# Side-chain replacements in a minibinder against excinuclease ABC subunit B

A single tryptophan, with its broad aromatic ring, stands out in the target sequence examined here, taken from excinuclease ABC subunit B of Pseudoalteromonas. The binder was a 64-residue miniprotein. All structures and outcomes were computed, so every statement about binding is a prediction with no measurement behind it.

Target sequence: MKHLLMSLCIIYLLSACKDQQEQQSTATQQSQEAIAQQSLTAYEGLAWKVLTSLQAESDQLMVKEAIDSLIHSSESLFLAMKTQLPECEASLLVMADYMSKMKATKSTPMELTPTLPDFTEPRCYHAQQLLLNSLAVFAIAEQAAMTEQDYHQAKLKMIDSIARIKQLN

Starting binder: QEKELAERFIKFFTYDELEEMLQEAISRFDEFSRGGGNENERTFLLYIMSFLIEMLEILKEREQ

Co-folded model of the target and the binder:
Amino acid sequence: MKHLLMSLCIIYLLSACKDQQEQQSTATQQSQEAIAQQSLTAYEGLAWKVLTSLQAESDQLMVKEAIDSLIHSSESLFLAMKTQLPECEASLLVMADYMSKMKATKSTPMELTPTLPDFTEPRCYHAQQLLLNSLAVFAIAEQAAMTEQDYHQAKLKMIDSIARIKQLN
Amino acid sequence: QEKELAERFIKFFTYDELEEMLQEAISRFDEFSRGGGNENERTFLLYIMSFLIEMLEILKEREQ
């Protein structure tokens, strides 16, 4: 008699915990998807601003400011994309950590270049190339003076990035 | 969708710049073919080359 009552209480408690976890997980997933899409849209907008700064007779300071803003957005982008690209989680965490360290130290990215995993998944590789392209443009813009060839190479990097962003949508 | 992106991009480049970018993409594609680079990068380079060719065709058509 007493054993049956204790068993029913245990079963009831387990059911209540399950329902709470399931409901919480669904809401978190929807919120994380919205954040990821917002982060990608913001990153794309900043990528277009970098391209615009390269096209005009803008001075190098305007290019530096535009690429700094793009890089500043990169940590948030890579962290937010984990929910949409779970197969890329290890790479996204490495890239987000690298961007966080770059922001904090103001060091050149060459001294802190991360070891990036080799992936066969196309979207993981595309996300990885966004990092590499932004570092290439940053390095170009940090030179004493950008040449005409430097502006051309930076434009190529930015068209490549924008095309890869479309592959991630 | 890709037409819309192409038309936006051609506003940032001259014909000569796009032609130079295409030559660079071809050179990188050839390098990956010889050096055994990443297959995903090779596939993407084919996409980029096709995209640059489309932009060059748009500019040529406007020249008439």

Each variant carried one replacement in the binder and was compared with the running best. That was initially the starting design, which could not be placed on the target with confidence.

## E to R at position 24

The variant with E to R at position 24 showed poorer predicted binding. The replacement reversed a charge in the binder's second helix. Neither form had a reliable placement on the target, so the loss could not be traced to a contact.

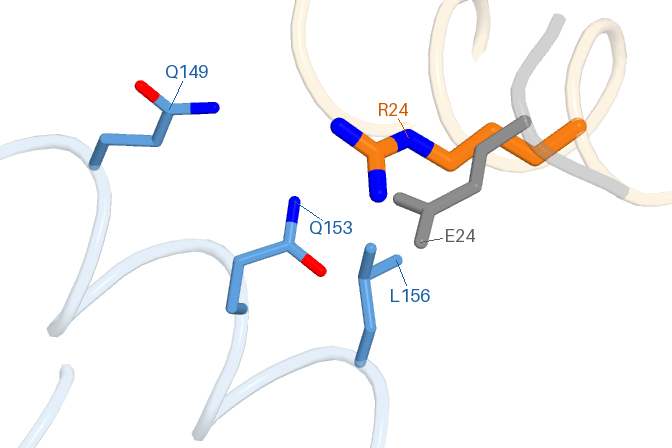
E to R at position 24 near target Q149, Q153 and L156, with the old side chain gray, the new one orange and target residues blue. The close-ups each come from a single predicted structure, whose polar contacts are dashed; the text goes by what most predictions agree on, which may be fewer bonds.

## E to M at position 24

With E to M at position 24, the binder was predicted to grip the target less tightly. Methionine removed the charge and offered a flexible nonpolar chain, but the binding arrangement remained uncertain.

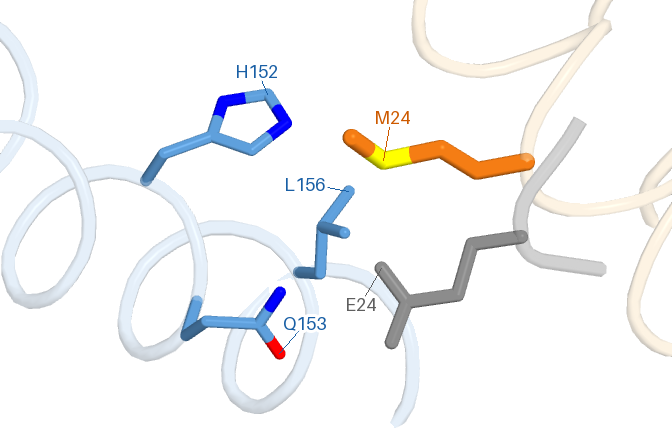
E to M at position 24, with target H152, Q153 and L156.

## F to W at position 12

In the presence of F to W at position 12, modelled binding appeared diminished. This enlarged an aromatic ring in the binder's first helix. No dependable complex was available to show why it did worse.

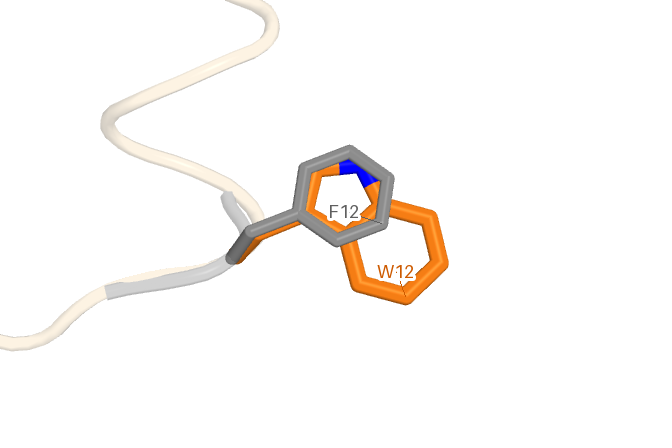
F to W at position 12, with the old binder laid onto the new pose and no target residue close enough to draw.

## F to Y at position 51

The variant with F to Y at position 51 showed essentially unchanged predicted binding. Adding a hydroxyl to this ring in the binder's third helix left its position on the target unresolved, and the starting design was kept.

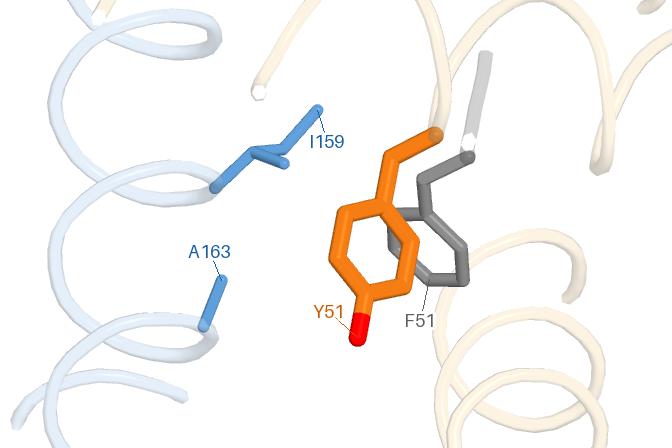
F to Y at position 51, with target I159 and A163.

## E to P at position 41

The form with E to P at position 41 was expected to grip the target about as tightly as the starting design. The proline packed against target Y125, whereas the glutamate had no reliable placement. Proline is often tolerated near the start of a helix, here the binder's third, but it brought no clear gain and was not retained.

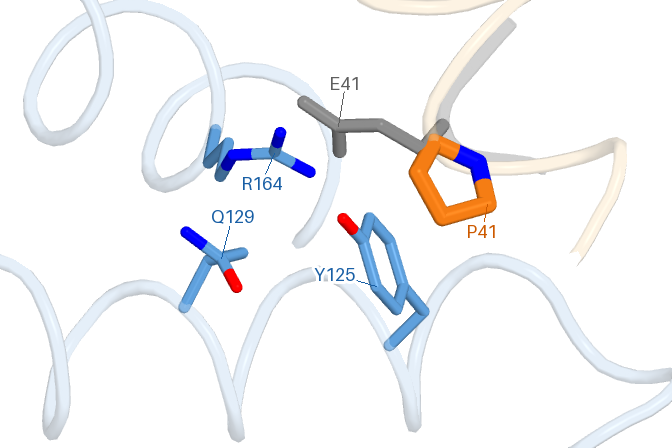
E to P at position 41, with target Y125, Q129 and R164.

## E to F at position 24

With E to F at position 24, computed binding appeared diminished, and the complex was again uncertain. Positive, aliphatic and aromatic side chains had all fared worse than glutamate. Its charge or its compatibility with water may have mattered, although no contact established this.

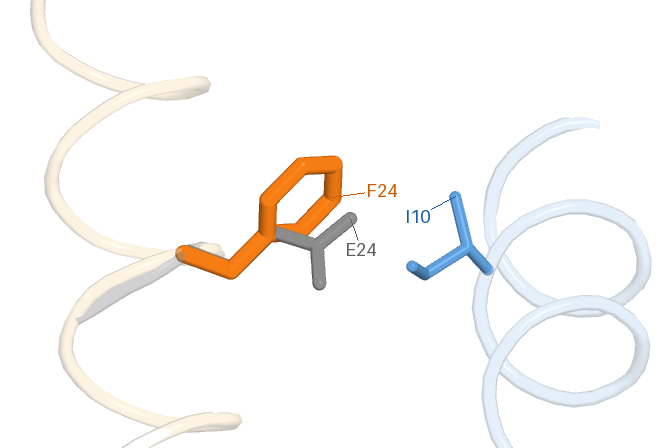
E to F at position 24, with the old binder laid onto the new pose and target I10 drawn.

## F to L at position 44

The variant with F to L at position 44 showed poorer predicted binding. Leucine kept this site in the binder's third helix nonpolar but gave up the broad, flat ring. The lost surface may have counted, though neither form docked convincingly enough to tell.

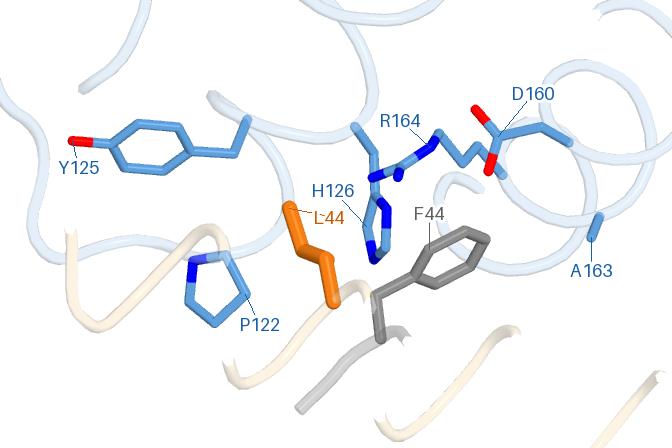
F to L at position 44, with target P122, Y125, H126, D160, A163 and R164.

## I to M at position 48

The form with I to M at position 48 was predicted to grip the target far more tightly, and it became the running best. The binder now had a credible placement, with the methionine in its third helix just grazing target A163.

So light a contact could hardly explain the gain. Methionine is unbranched and generally suits helices better than isoleucine, so it may have helped the binder's own helices settle into a shape that fitted the target.

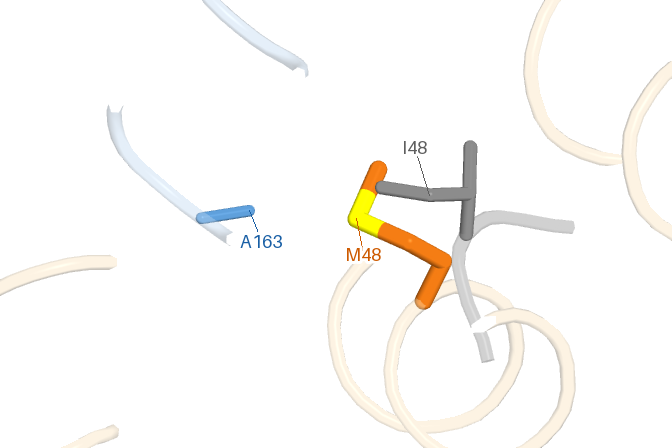
I to M at position 48, with target A163.

## F to N at position 12

In the presence of F to N at position 12, predicted binding appeared diminished. The phenylalanine had lain against target W48, L51, T52 and Q55. The smaller, polar asparagine packed only on W48, while its backbone formed a hydrogen bond to Q55.

Other contacts shifted too. Binder F9 left target L51, binder F13 moved from target K155 to L51 and Q55, and binder R28 gained a salt bridge to target D160. This rearrangement apparently did not compensate for what was lost, and the variant was discarded.

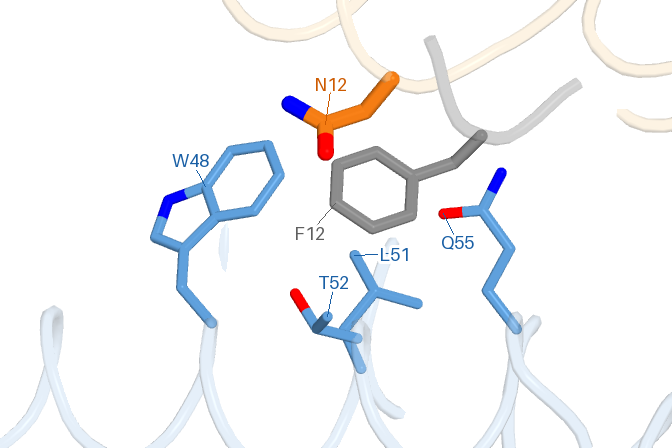
F to N at position 12, with target W48, L51, T52 and Q55.

## F to Q at position 12

The variant with F to Q at position 12 showed much poorer predicted binding. The ring's packing against target W48, L51, T52 and Q55 gave way to a complex that could no longer be modelled with confidence. This running best seemed to depend on the ring, although the contacts did not explain why glutamine cost more than asparagine.

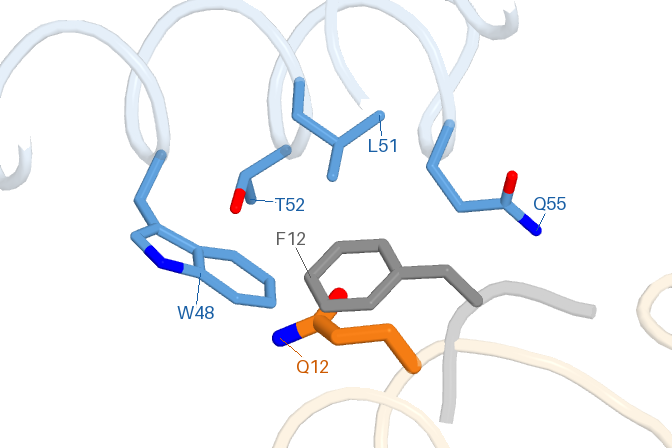
F to Q at position 12, with target W48, L51, T52 and Q55.

## F to L at position 9

With F to L at position 9, the binder was predicted to grip the target far more tightly. In the first helix, phenylalanine had packed against target W48, L51, I159 and I162, and leucine kept all of these except L51. Elsewhere, binder E20 and N38 gained hydrogen bonds to target H152 and D118, respectively, and binder M48 packed more fully on target A163.

A smaller nonpolar side chain probably fitted this hydrophobic patch better, allowing distant parts of the binder to seat. The variant became the running best, carrying both L9 and M48.

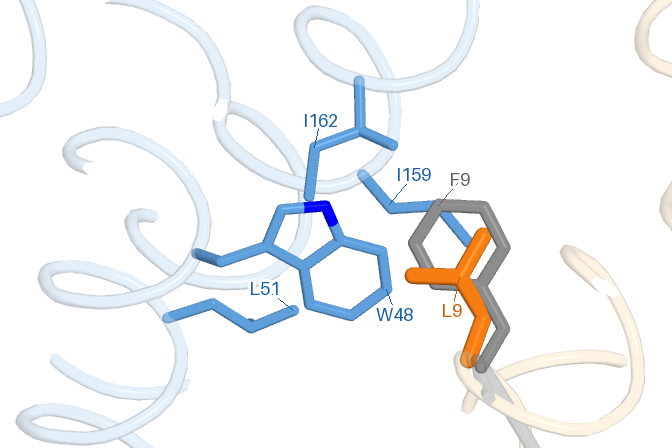
F to L at position 9, with target W48, L51, I159 and I162.

## L to R at position 18

In the presence of L to R at position 18, modelled binding appeared greatly diminished. The leucine, in the binder's second helix, had only brushed target I159, and arginine made no lasting contact. Binder L9, F13 and M55 also lost their packing on target I162, K155 and I159, respectively. The leucine had probably supported these residues from within the binder, a role poorly suited to a long, charged side chain.

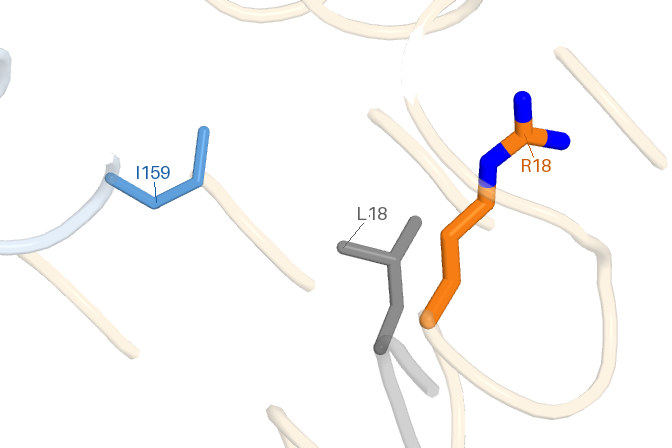
L to R at position 18, with target I159.

## F to N at position 12, with L9 present

This time, the variant with F to N at position 12 showed essentially unchanged predicted binding and was not adopted. Asparagine lost the ring's contacts with target W48 and T52 but kept those with L51 and Q55, along with a hydrogen bond from the binder's backbone to target K155.

The same replacement had been unfavorable before L9 was introduced. The better-seated interface may have depended less on the ring, especially as a backbone bond requires no particular side chain.

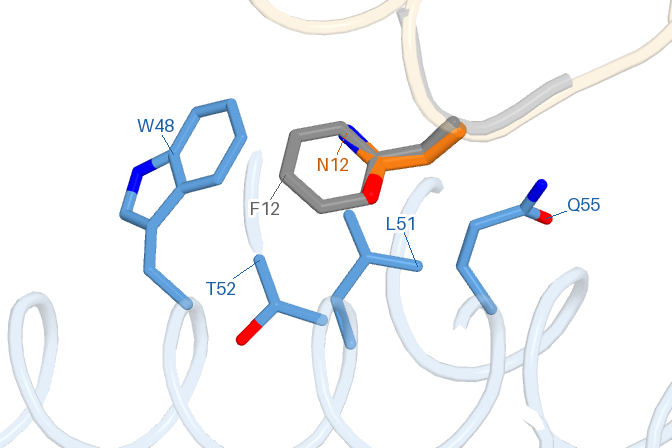
F to N at position 12 in the binder carrying L9, with target W48, L51, T52 and Q55.

## F to L at position 51

The form with F to L at position 51 was predicted to grip the target more tightly and became the running best. The phenylalanine had made no persistent target contact, and leucine only skimmed target A163. Binder L9 even lost its packing on target I162, and binder E20 its hydrogen bond to target H152.

The contacts did not account for the gain. Since tyrosine had made no difference in the starting design, shedding aromatic bulk may have been what helped.

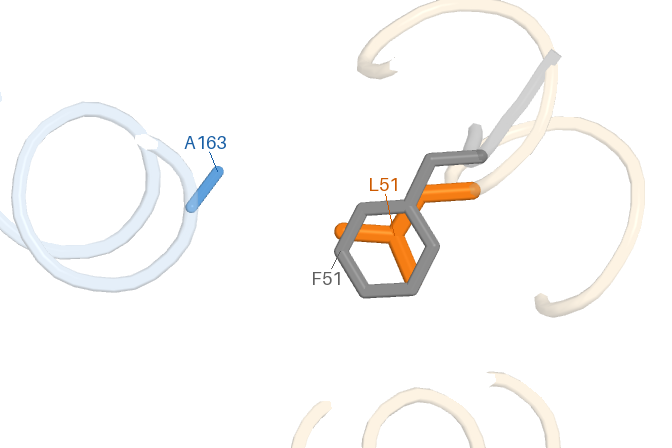
F to L at position 51, with target A163.

## E to D at position 17

With E to D at position 17, computed binding appeared largely unaffected. The glutamate, in the binder's second helix, had packed on and hydrogen-bonded to target H152 and formed a salt bridge with target K155. The shorter aspartate kept only the packing. Binder N38 and N40 also lost hydrogen bonds to the target backbone at F119 and T120, respectively.

These polar links may have contributed little overall, as is common where water competes for them. Glutamate was retained.

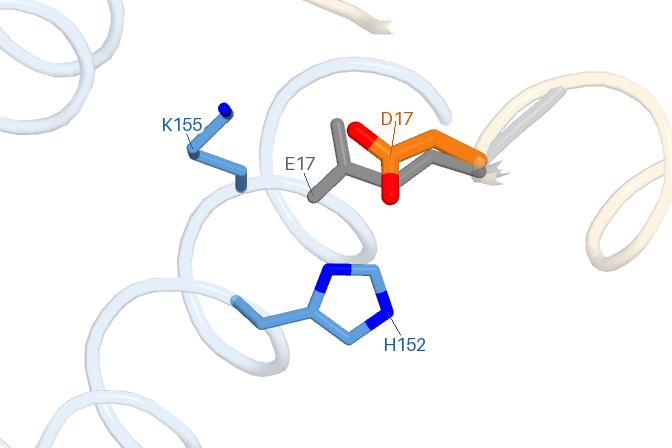
E to D at position 17, with target H152 and K155.

## M to A at position 21

The variant with M to A at position 21 showed about the same predicted binding. Methionine had reached from the binder's second helix to pack on target L156 and I159, whereas alanine made only glancing contact with L156. Binder E20 regained its hydrogen bond to target H152, which, with alanine's preference for helices, may have offset the lost packing. Methionine stayed.

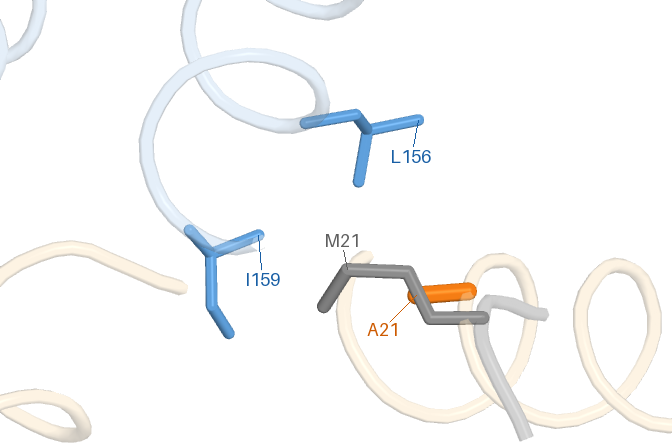
M to A at position 21, with target L156 and I159.

## F to A at position 12

The form with F to A at position 12 was expected to grip the target about as tightly as the running best, which was kept. Like asparagine in the presence of L9, alanine gave up target W48 and T52 but preserved the packing on L51 and Q55 and the backbone hydrogen bond to K155. This supported the inference that the ring had become dispensable once the surrounding interface improved.

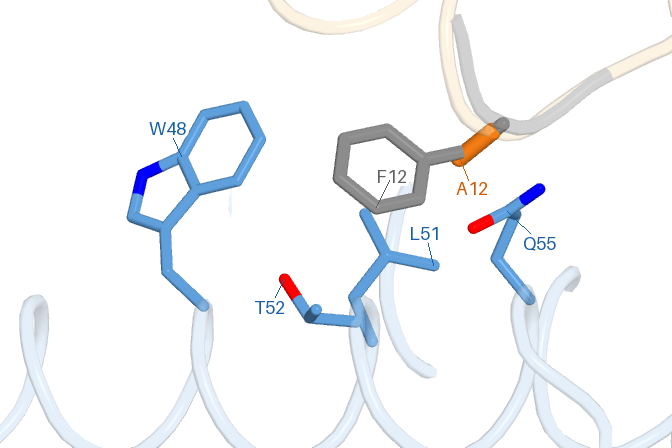
F to A at position 12, with target W48, L51, T52 and Q55.

## L to Y at position 9

In the presence of L to Y at position 9, predicted binding appeared greatly diminished. Tyrosine kept leucine's packing on target W48 and I159, added I162, and hydrogen-bonded to the target backbone at I159 and A163. However, binder E17 lost its hydrogen bond to target H152, and binder Y47 lost its packing on target A163 and Q167.

Both aromatic residues at this position had thus fared much worse than leucine. A large ring probably gained local contacts at the expense of the fit elsewhere.

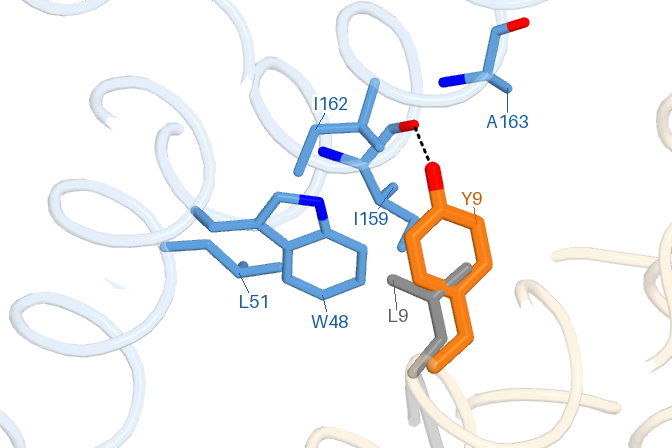
L to Y at position 9, with target W48, L51, I159, I162 and A163.

## L to V at position 52

The variant with L to V at position 52 showed essentially unchanged predicted binding. The leucine, in the binder's third helix, had lain just within reach of target I159, and the shorter valine made no regular contact. That marginal touch seemed to matter little, and leucine was kept.

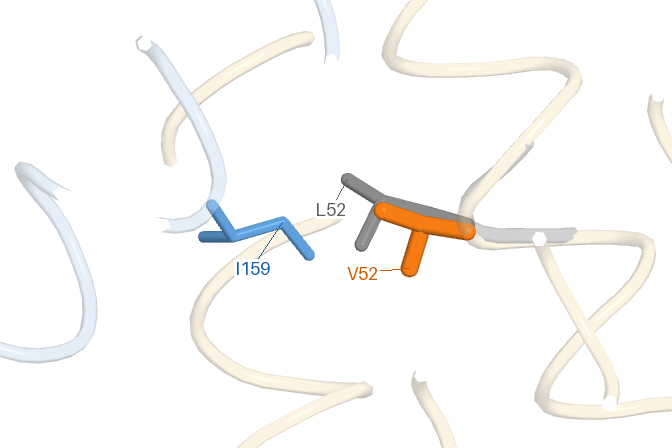
L to V at position 52, with target I159.

## The resulting design

The best design overall combined I to M at position 48, F to L at position 9 and F to L at position 51. It had a confidently modelled interface and was predicted to bind far better than the starting design.

Final binder: QEKELAERLIKFFTYDELEEMLQEAISRFDEFSRGGGNENERTFLLYMMSLLIEMLEILKEREQ

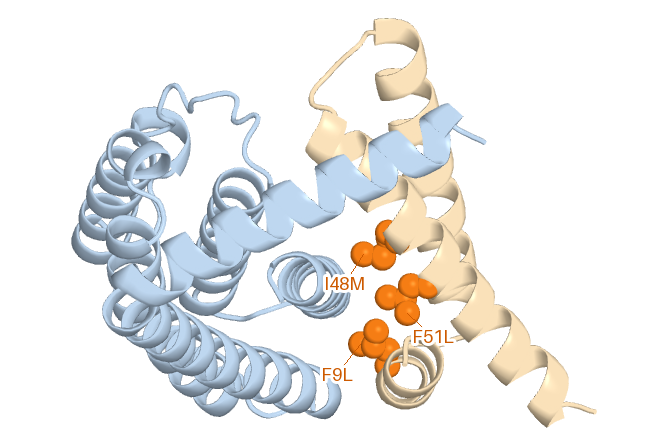
The whole final complex, with the target pale blue, the binder pale orange and side chains that differ from the start as orange spheres.

## What the predictions favor against this target

The predictions favor nonpolar coverage of target W48 and I159. Binder L5, R8, L9 and F12 gathered around the tryptophan, while L9, F13, M21 and M55 packed on the isoleucine. Further along the site, binder F44 lay against target H126, D160, A163, R164 and Q167, with binder Y47 alongside on A163 and Q167.

Fit appeared to matter more than bulk. The favored binder residues are leucine at positions 9 and 51, flexible methionine at 48 and a supporting leucine at 18. Phenylalanine at 44 and glutamate at 24 are also preferred, although they were tested only while the complex was uncertain. Position 12 accepted small residues once L9 was present, and positions 17, 21 and 52 tolerated shorter side chains.

Polar contacts completed the modelled interface. Binder E17 met target H152 and K155, binder N38 and N40 bonded to the target loop from D118 to T120, and binder E41 engaged target Y125 and R164. None of these links was shown to be essential.

The predictions weigh against aromatic rings at binder position 9, arginine at 18, and tryptophan or glutamine at 12 in the backgrounds tested. They also caution against judging a replacement by its own contacts alone, since large gains and losses often came with changes elsewhere in the interface.